Fitting two helices to the strands of a viral protein

A face built from β-strands offers a binder a mixture of nonpolar side chains, charged groups and backbone amides. The chemical problem was to cover the nonpolar patches while supplying partners for polar groups that would lose their water. The target was a putative structural protein from a viral metagenome, possibly a single domain of it, and the binder was a 69-residue miniprotein. All structures and binding effects described here were predicted, and none was measured.

Target sequence: MATYNSTVGDTALAYTDSHKAYVVKESITLQTEATALTTAGYFAAGDILQVFDIPANTFVLAAGLIPTVAEGTTLTYDLGDGTTADGFVDGLSGNATTAAHSQVAEAYSCDAALGKVYTATDTLDLKIVTMGAQVSHAAVVTVWMVCFDLN

Starting binder sequence: SDDPVDDQIMPQLAQVAAGQIAVYQRQGRQDMVELHESVFRITAEQLGFNDADKRRHRDNLRRLVRERQ

The predicted pose of the binder on its target:
């Protein structure tokens, strides 16, 4: 089990002007990330990819996963942060193209239905929860979050 | 919007936002209702939807909020 910083997560896709609300999205090609970040050239179950920085004093209202290419075999994702790996999405199949998003009841720190406030810097993390025996990845998944700057 | 995933993001955001708005309406927190409505609108603008599509997404949010009242 290892934690990697995504090669696309260092690119600031959020608006940087005075606008307080913003959306960040990025398409993650798993094989490209695995080739760049792992010695083996593929991820192991339990590996974490840190996709976006979450600045201190940010309200994340929602986040989600949109698989755009299925893996072709067993793959599941969690979406969360450094504290709670499945806080936004719990166990979405990467071997299908059905999307999932944060569910109101499971993923938030301020109120049961209300998103998550970050008082310190964190990351939005994609976790590889289960895998089959594959040694490469066909999967592509879009990761997105909608944020409000509290500063 | 030129990215087909954007039409998946907006309905998903609407489901989440509608639940949050309904909670805040029940609490009498109109400030938080307005914040969530603004964030939803700004998200559609930032994803590049035209006026007709922005209206469609807004109307879907409003429908979902009513269903949760």
């Amino acid at each position: 089990m290892a934690t990697y910083n995504s090669t696309v997560g260092d690119t600031a896709l959020a608006y940087t002007d005075s606008h307080k609300a913003y959306v960040v999205k990025e398409s993650i090609t798993l094989q490209t990330e695995a080739t760049a970040l792992t010695t083996a050239g593929y991820f192991a179950a339990g590996d974490i990819l840190q996709v976006f920085d979450i600045p201190a004093n940010t309200f994340v209202l929602a986040a989600g996963l949109i698989p755009t290419v299925a893996e072709g075999t067993t793959l599941t994702y969690d979406l969360g942060d450094g504290t709670t790996a499945d806080g936004f999405v719990d166990g979405l199949s990467g071997n299908a193209t059905t999307a999932a998003h944060s569910q109101v009841a499971e993923a938030y720190s301020c109120d049961a239905a209300l998103g998550k406030v970050y008082t310190a810097t964190d990351t939005l993390d994609l976790k590889i929860v289960t895998m089959g025996a594959q040694v490469s990845h066909a999967a592509v998944v879009t990761v997105w979050m909608v944020c409000f700057d509290l500063n | 919007s030129d990215d087909p995933v954007d039409d998946q993001i907006m309905p998903q955001l609407a489901q989440v936002a509608a639940g949050q708005i309904a909670v805040y309406q029940r609490q009498g927190r109109q400030d938080m209702v307005e914040l969530h409505e603004s964030v939803f609108r700004i998200t559609a603008e930032q994803l590049g939807f035209n006026d007709a599509d922005k209206r469609r997404h807004r109307d879907n949010l409003r429908r979902l909020v009513r269903e949760r009242q």

The binder's first helix lay against target I66, H101 and W144, and its second against target A21, V23, L61 and F148. Two binder aspartates, D3 and D6, paired with target K25. In each round, a script made substitutions in the best binder so far, called the parent sequence.

1. D6->E was combined with Y24->L in the first helix. Binder D6 had formed a salt bridge with target K25, and binder Y24 had rested on target L114. The pair was flagged for a large predicted loss of affinity and was dropped. The glutamate kept the salt bridge and the leucine still met L114, so the contacts did not explain the loss.

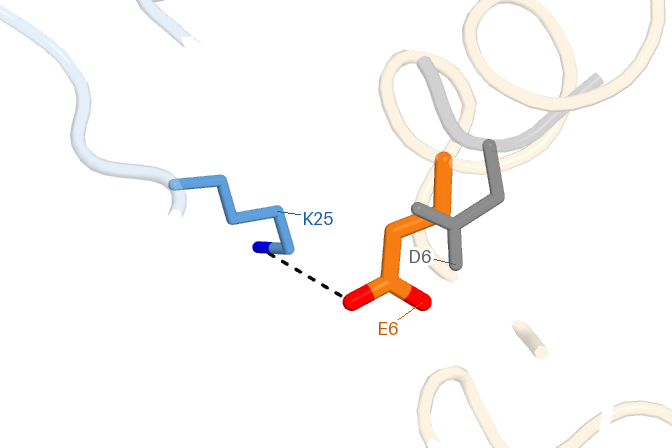
D6->E beside target K25, with the old side chain in gray, the new one in orange and target residues in blue. Only one of the repeated predictions is pictured each time, with dashes for its possible hydrogen bonds; the discussion ignores those that don't recur across predictions.

2. Q8->M and L35->Y changed one residue in each helix. Binder Q8 had lain against target I66, and binder L35 against target F148. The variant was thought to be much less able to bind, and the parent sequence stayed. No reliable bound arrangement emerged, leaving no basis for blaming either side chain.

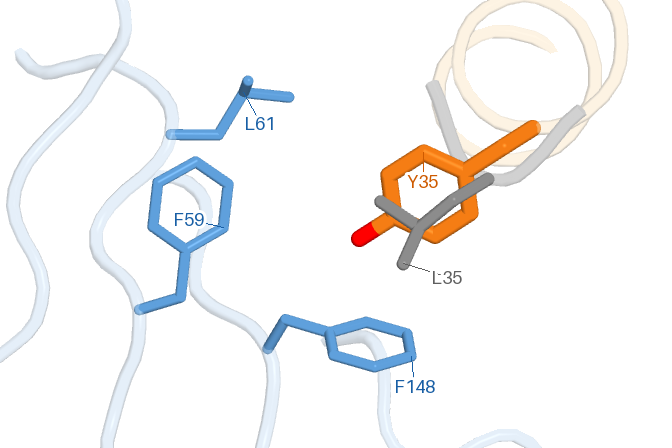
L35->Y with target F59, L61 and F148.

3. L35->F replaced the second-helix leucine that had touched target F148. Relative to the parent sequence, the variant was predicted to bind better, and it became the new parent. The phenylalanine reached both target F59 and F148, although binder I42 lost touch with target H19. A broad nonpolar ring probably covered this aromatic patch more fully than leucine could.

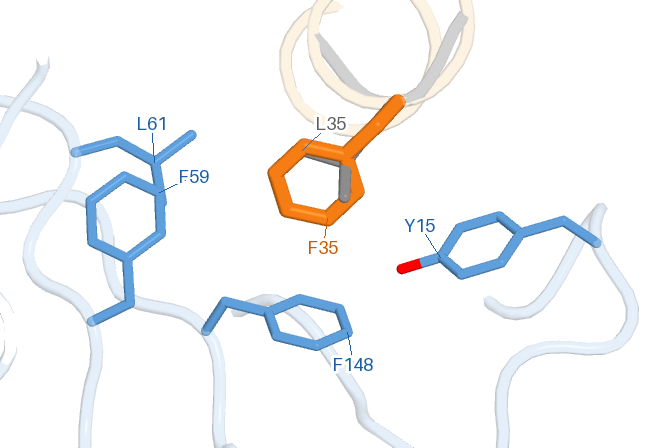
L35->F with target Y15, F59, L61 and F148, the old binder superimposed on the new pose.

4. Q12->H was paired with Q46->E. Binder Q12, in the first helix, had touched target H101 and W144 and hydrogen-bonded to the latter. Binder Q46, in the second, had met target Y22 and bonded to the backbone of target V23. With both in place, predicted binding fell, and neither was kept. The histidine added target A99 and moved its hydrogen bond to H101, while the glutamate only grazed the target. A carboxylate cannot donate a hydrogen bond as an amide can, which may have cost the backbone link.

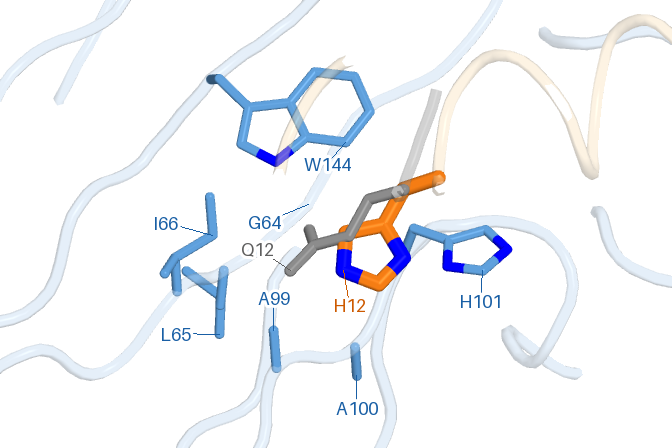
Q12->H with target I66, A99, H101 and W144.

5. V5->N and I42->M altered residues that had rested on target I66 and T142 (first helix) and target A21 (second helix), respectively. The prediction flagged a large loss of affinity, and both were discarded. The asparagine hydrogen-bonded to T142 but left I66, the methionine stayed on A21, and the binder shifted. Exchanging nonpolar cover for a polar bond may have been costly, though the two effects were not separated.

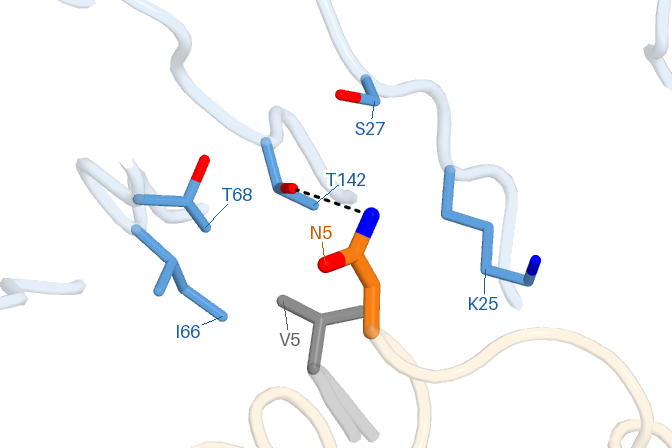
V5->N with target I66, T68 and T142.

6. G19->M, at a first-helix position without lasting target contact, accompanied Q46->I, at the glutamine that had met target Y22 and the target V23 backbone. This variant was expected to be far less able to bind and was set aside. The methionine found no partner, and the isoleucine touched only target A21. Loss of the backbone hydrogen bond was again a plausible cause.

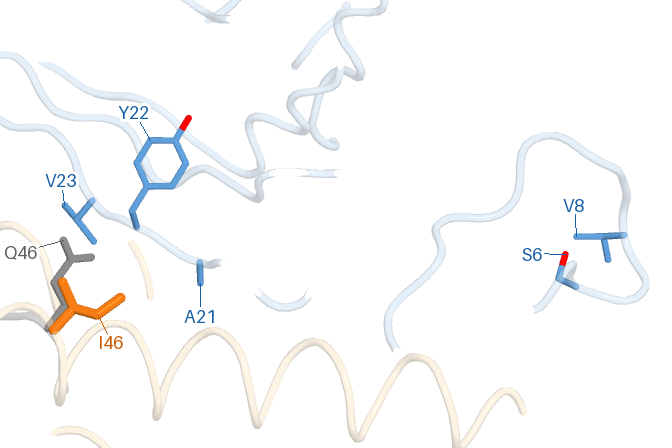
Q46->I with target A21, Y22 and V23.

7. S38->M enlarged a second-helix residue that had made no steady contact. Compared with the parent sequence, it was predicted to bind much worse and was not retained. The methionine merely brushed target F148, while the binder moved and its V39 came off target L61. The added bulk seemed to disturb the fit without burying much surface.

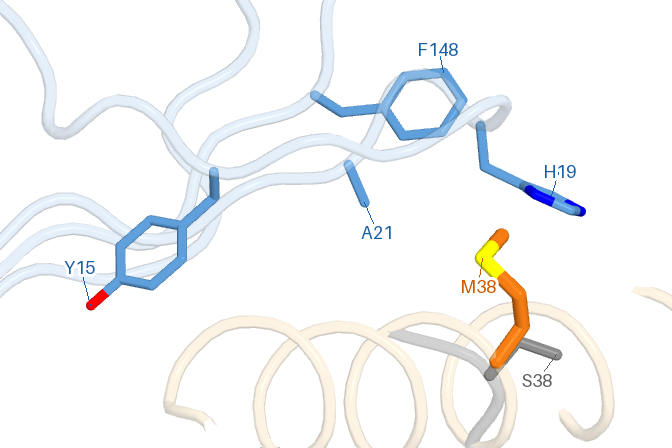
S38->M with target Y15, H19, A21 and F148.

8. Q20->E and E45->Q exchanged amide and acid at two positions. Binder Q20, in the first helix, had touched target L114 and bonded to its backbone; binder E45, in the second, had no regular partner. With these substitutions, predicted binding stayed about level, and the parent sequence was unchanged. The new glutamate also bonded to the L114 backbone and touched target A113, while position 45 remained free. The preserved bond and net charge may explain the tolerance.

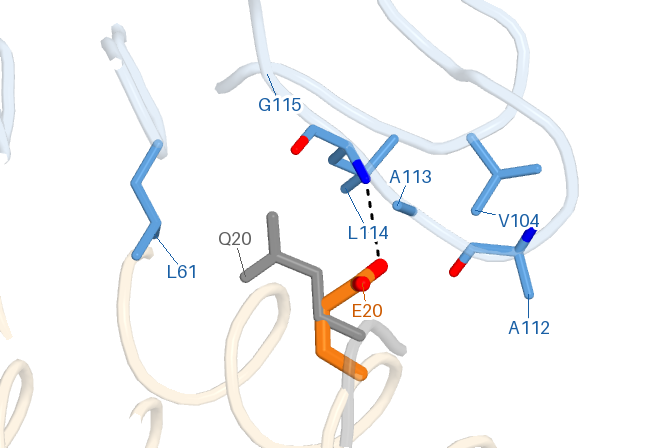
Q20->E with target A113, L114 and G115.

9. L47->F changed the second-helix leucine that had lain on target V23 and K25. It drew a flag for a large predicted affinity loss and was dropped. The ring met the same two residues, but the binder shifted, its F35 leaving target F59 and its Q12 losing the bond to target W144. This spot apparently could not take a ring without displacing contacts elsewhere.

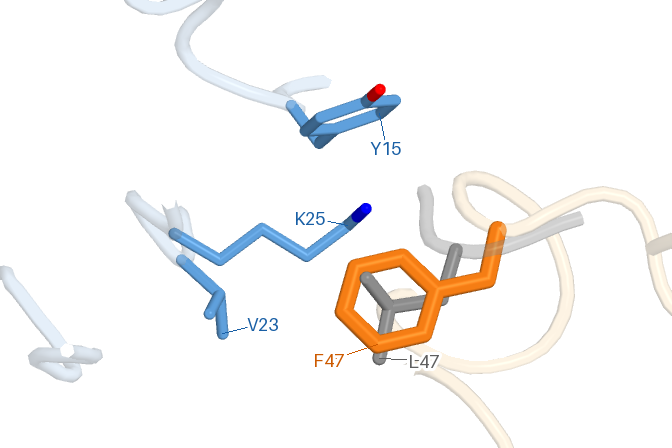
L47->F with target Y15, V23 and K25.

10. R41->K conserved the charge of a second-helix residue with no persistent target contact. The variant was thought less able to bind, so arginine stayed. The lysine was equally unengaged, yet the binder moved, giving up contacts with target F59 and L61 and the bond to target W144. No direct interaction accounted for this.

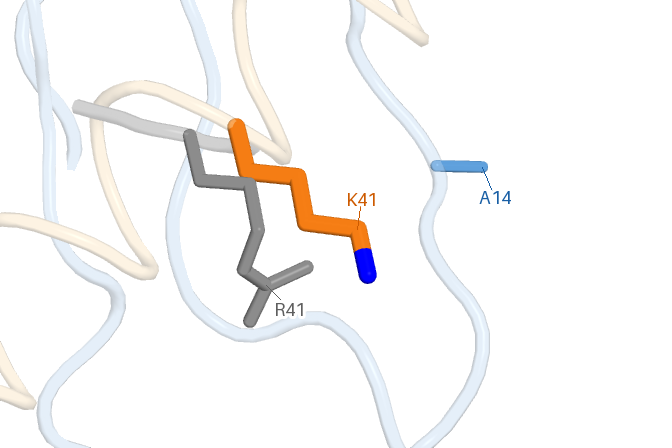
R41->K with target A14.

11. Q12->M and V23->W both fell in the first helix. Binder Q12 had touched target H101 and W144 and bonded to W144, whereas binder V23 had no steady contact. Against the parent sequence, the pair was predicted to bind better, and both were carried forward. The methionine spanned target I66, A99, H101 and W144, suggesting that wider nonpolar cover could make up for the lost hydrogen bond. The tryptophan had no regular partner, but binder Q46 gained a bond to the target Y15 backbone. This round alone could not divide the credit.

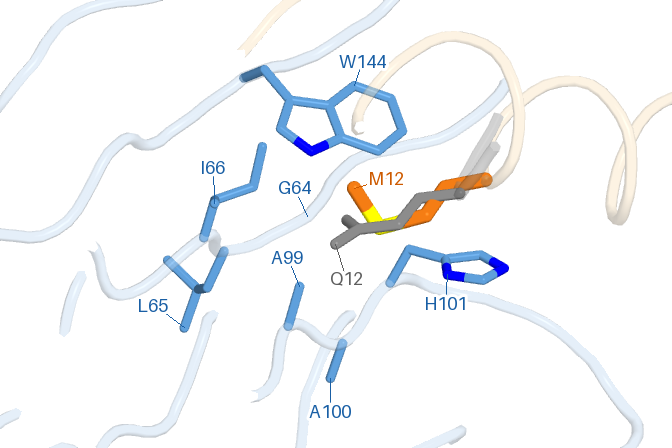
Q12->M with target I66, A99, H101 and W144.

12. I42->V shortened a second-helix residue that lay on target H19 and A21 in the current parent. With valine in place, computed binding held roughly steady, and isoleucine was retained. Both contacts survived, so the extra carbon probably contributed little.

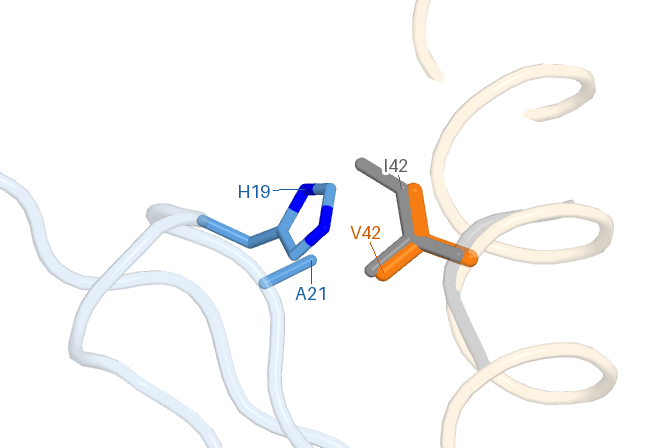
I42->V with target H19 and A21.

13. D6->Q was combined with Q46->M. Binder D6 had paired with target K25, and binder Q46 had bonded to the backbone of target Y15, A21 and V23 while touching Y15 and Y22. A large loss of affinity was predicted, and the pair was discarded. The model gave no dependable placement of the binder. Removing a charge and an amide together may have stripped polar anchors from both helices.

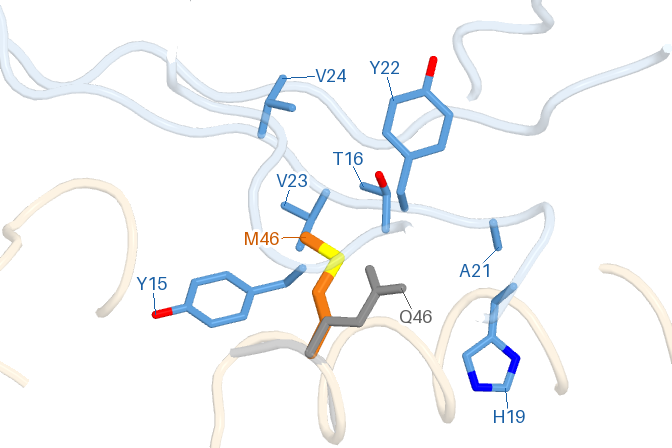
Q46->M with target Y15, A21, Y22 and V23, the variant superimposed on the earlier design's pose.

14. F35->I and E45->Y changed the second helix, where F35 had covered target F59 and F148 and E45 had stood clear of the target. The variant was expected to be much less able to bind and went no further. The isoleucine reached only F148, and the tyrosine found no partner. Losing F59 agreed with the advantage inferred for phenylalanine in round 3, although the tyrosine may also have mattered.

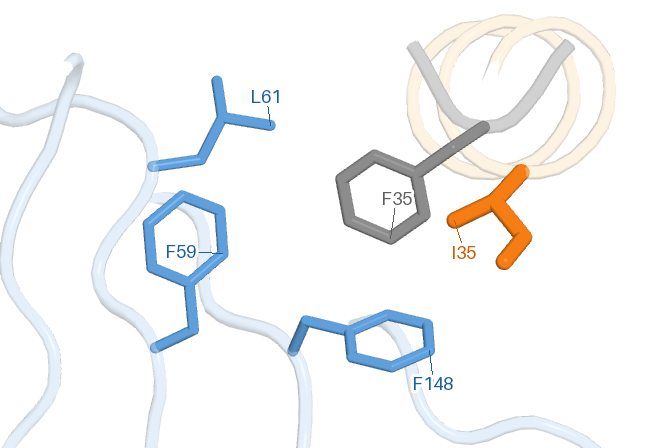
F35->I with target F59, L61 and F148.

15. D6->E and Q8->K replaced the first-helix residues that had met target K25 and I66, respectively. Relative to the parent sequence, predicted binding was far worse, and neither was adopted. Both contacts persisted and offered no explanation. Glutamate at position 6 had now appeared in two poorly rated variants, but never alone.

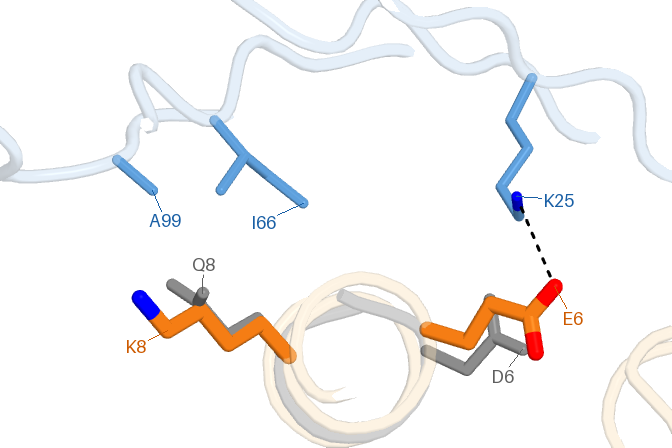
D6->E and Q8->K with target K25, I66 and A99.

16. Q8->Y, made singly, replaced the glutamine on target I66. With tyrosine in place, predicted binding fell sharply, and glutamine stayed. The ring still touched I66, but the binder shifted, its I9 leaving target K25 and its H36 and V39 leaving target L61. Like methionine and lysine before it, tyrosine may have suited this spot less well than a shorter, neutral amide.

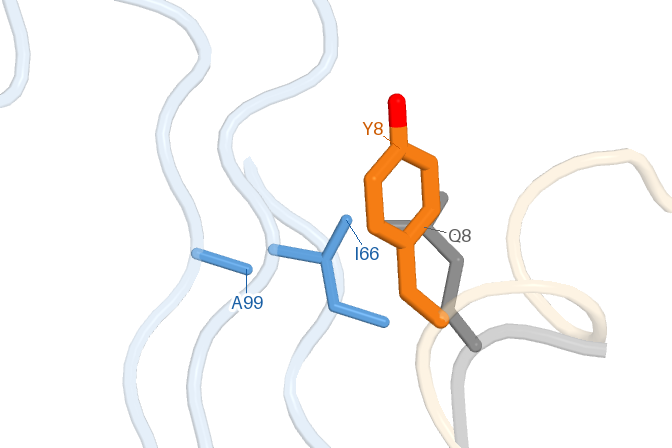
Q8->Y with target I66 and A99.

17. M12->I and Q15->E changed the first helix, where M12 had spanned target I66, A99, H101 and W144 and Q15 had grazed H101. The pair was flagged for a large predicted affinity loss and was dropped. The isoleucine kept only H101 and W144, and the glutamate had no steady contact. A shorter, branched chain probably lacked methionine's reach, though the added charge could have contributed.

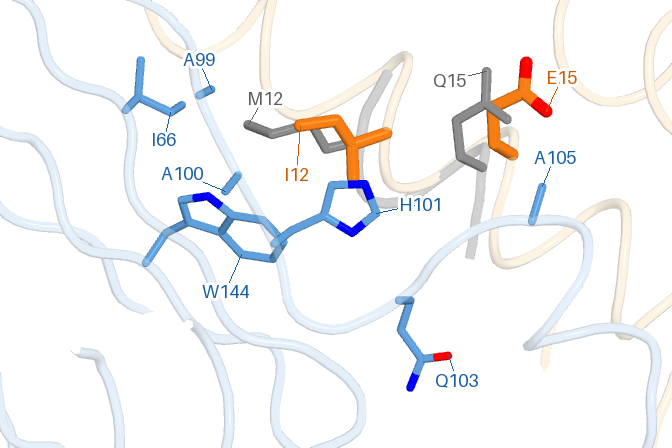
M12->I and Q15->E with target I66, A99, H101 and W144.

18. W23->V restored the original valine in place of a binder tryptophan that had no lasting target contact. The variant was thought less able to bind, so tryptophan was kept. The valine made no steady contact either, but binder Q46 lost the bond to the target Y15 backbone gained in round 11. The tryptophan therefore appeared to help indirectly, perhaps by influencing how the helices sat together.

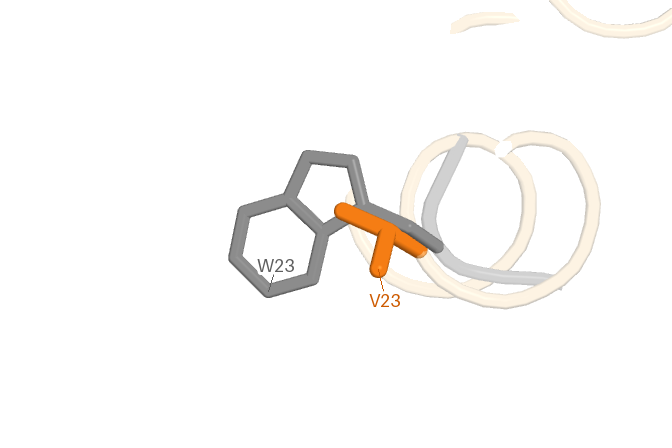
W23->V, with no target residue close enough to be drawn.

The best design overall came from round 11 and carried Q12->M, V23->W and L35->F. It was predicted to bind better than the starting sequence, and its interface was modelled with confidence.

Final binder sequence: SDDPVDDQIMPMLAQVAAGQIAWYQRQGRQDMVEFHESVFRITAEQLGFNDADKRRHRDNLRRLVRERQ

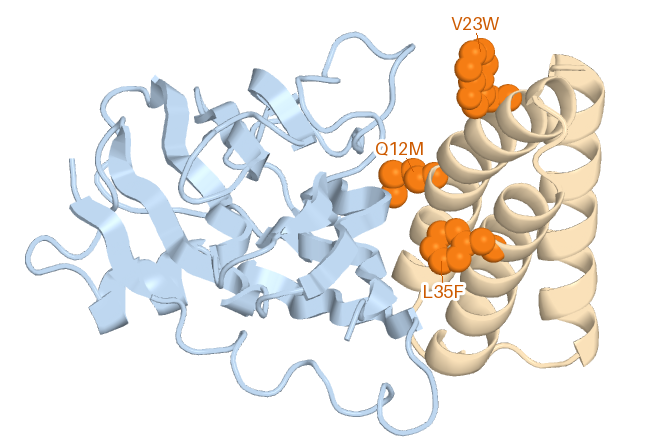
The whole final complex, with the target in pale blue, the binder in pale orange and the side chains that differ from the start as orange spheres.

The predictions favored nonpolar side chains matched in shape to each patch: phenylalanine at binder position 35 for target F59 and F148, leucine at 47 for target V23 and K25, and isoleucine or valine at 42 for target H19 and A21. A long, flexible methionine at 12 and valine at 5 covered the region around target I66, though neither was judged singly. Binder I9, L13 and V16 continued the first helix's contact strip, and H36 and V39 covered target L61. Tryptophan was preferred to valine at 23 despite lying off the interface.

Among polar groups, the predictions favored keeping glutamine at binder position 46 to bond with the target backbone, and the aspartates at 3 and 6 opposite target K25. Position 3 was never varied, and 6 and 46 changed only alongside other substitutions. Glutamine at 8 and arginine at 41 were also best left alone. The clearest thing to avoid was added bulk at 8, 38 or 47, each of which shifted the modelled binder and loosened contacts elsewhere.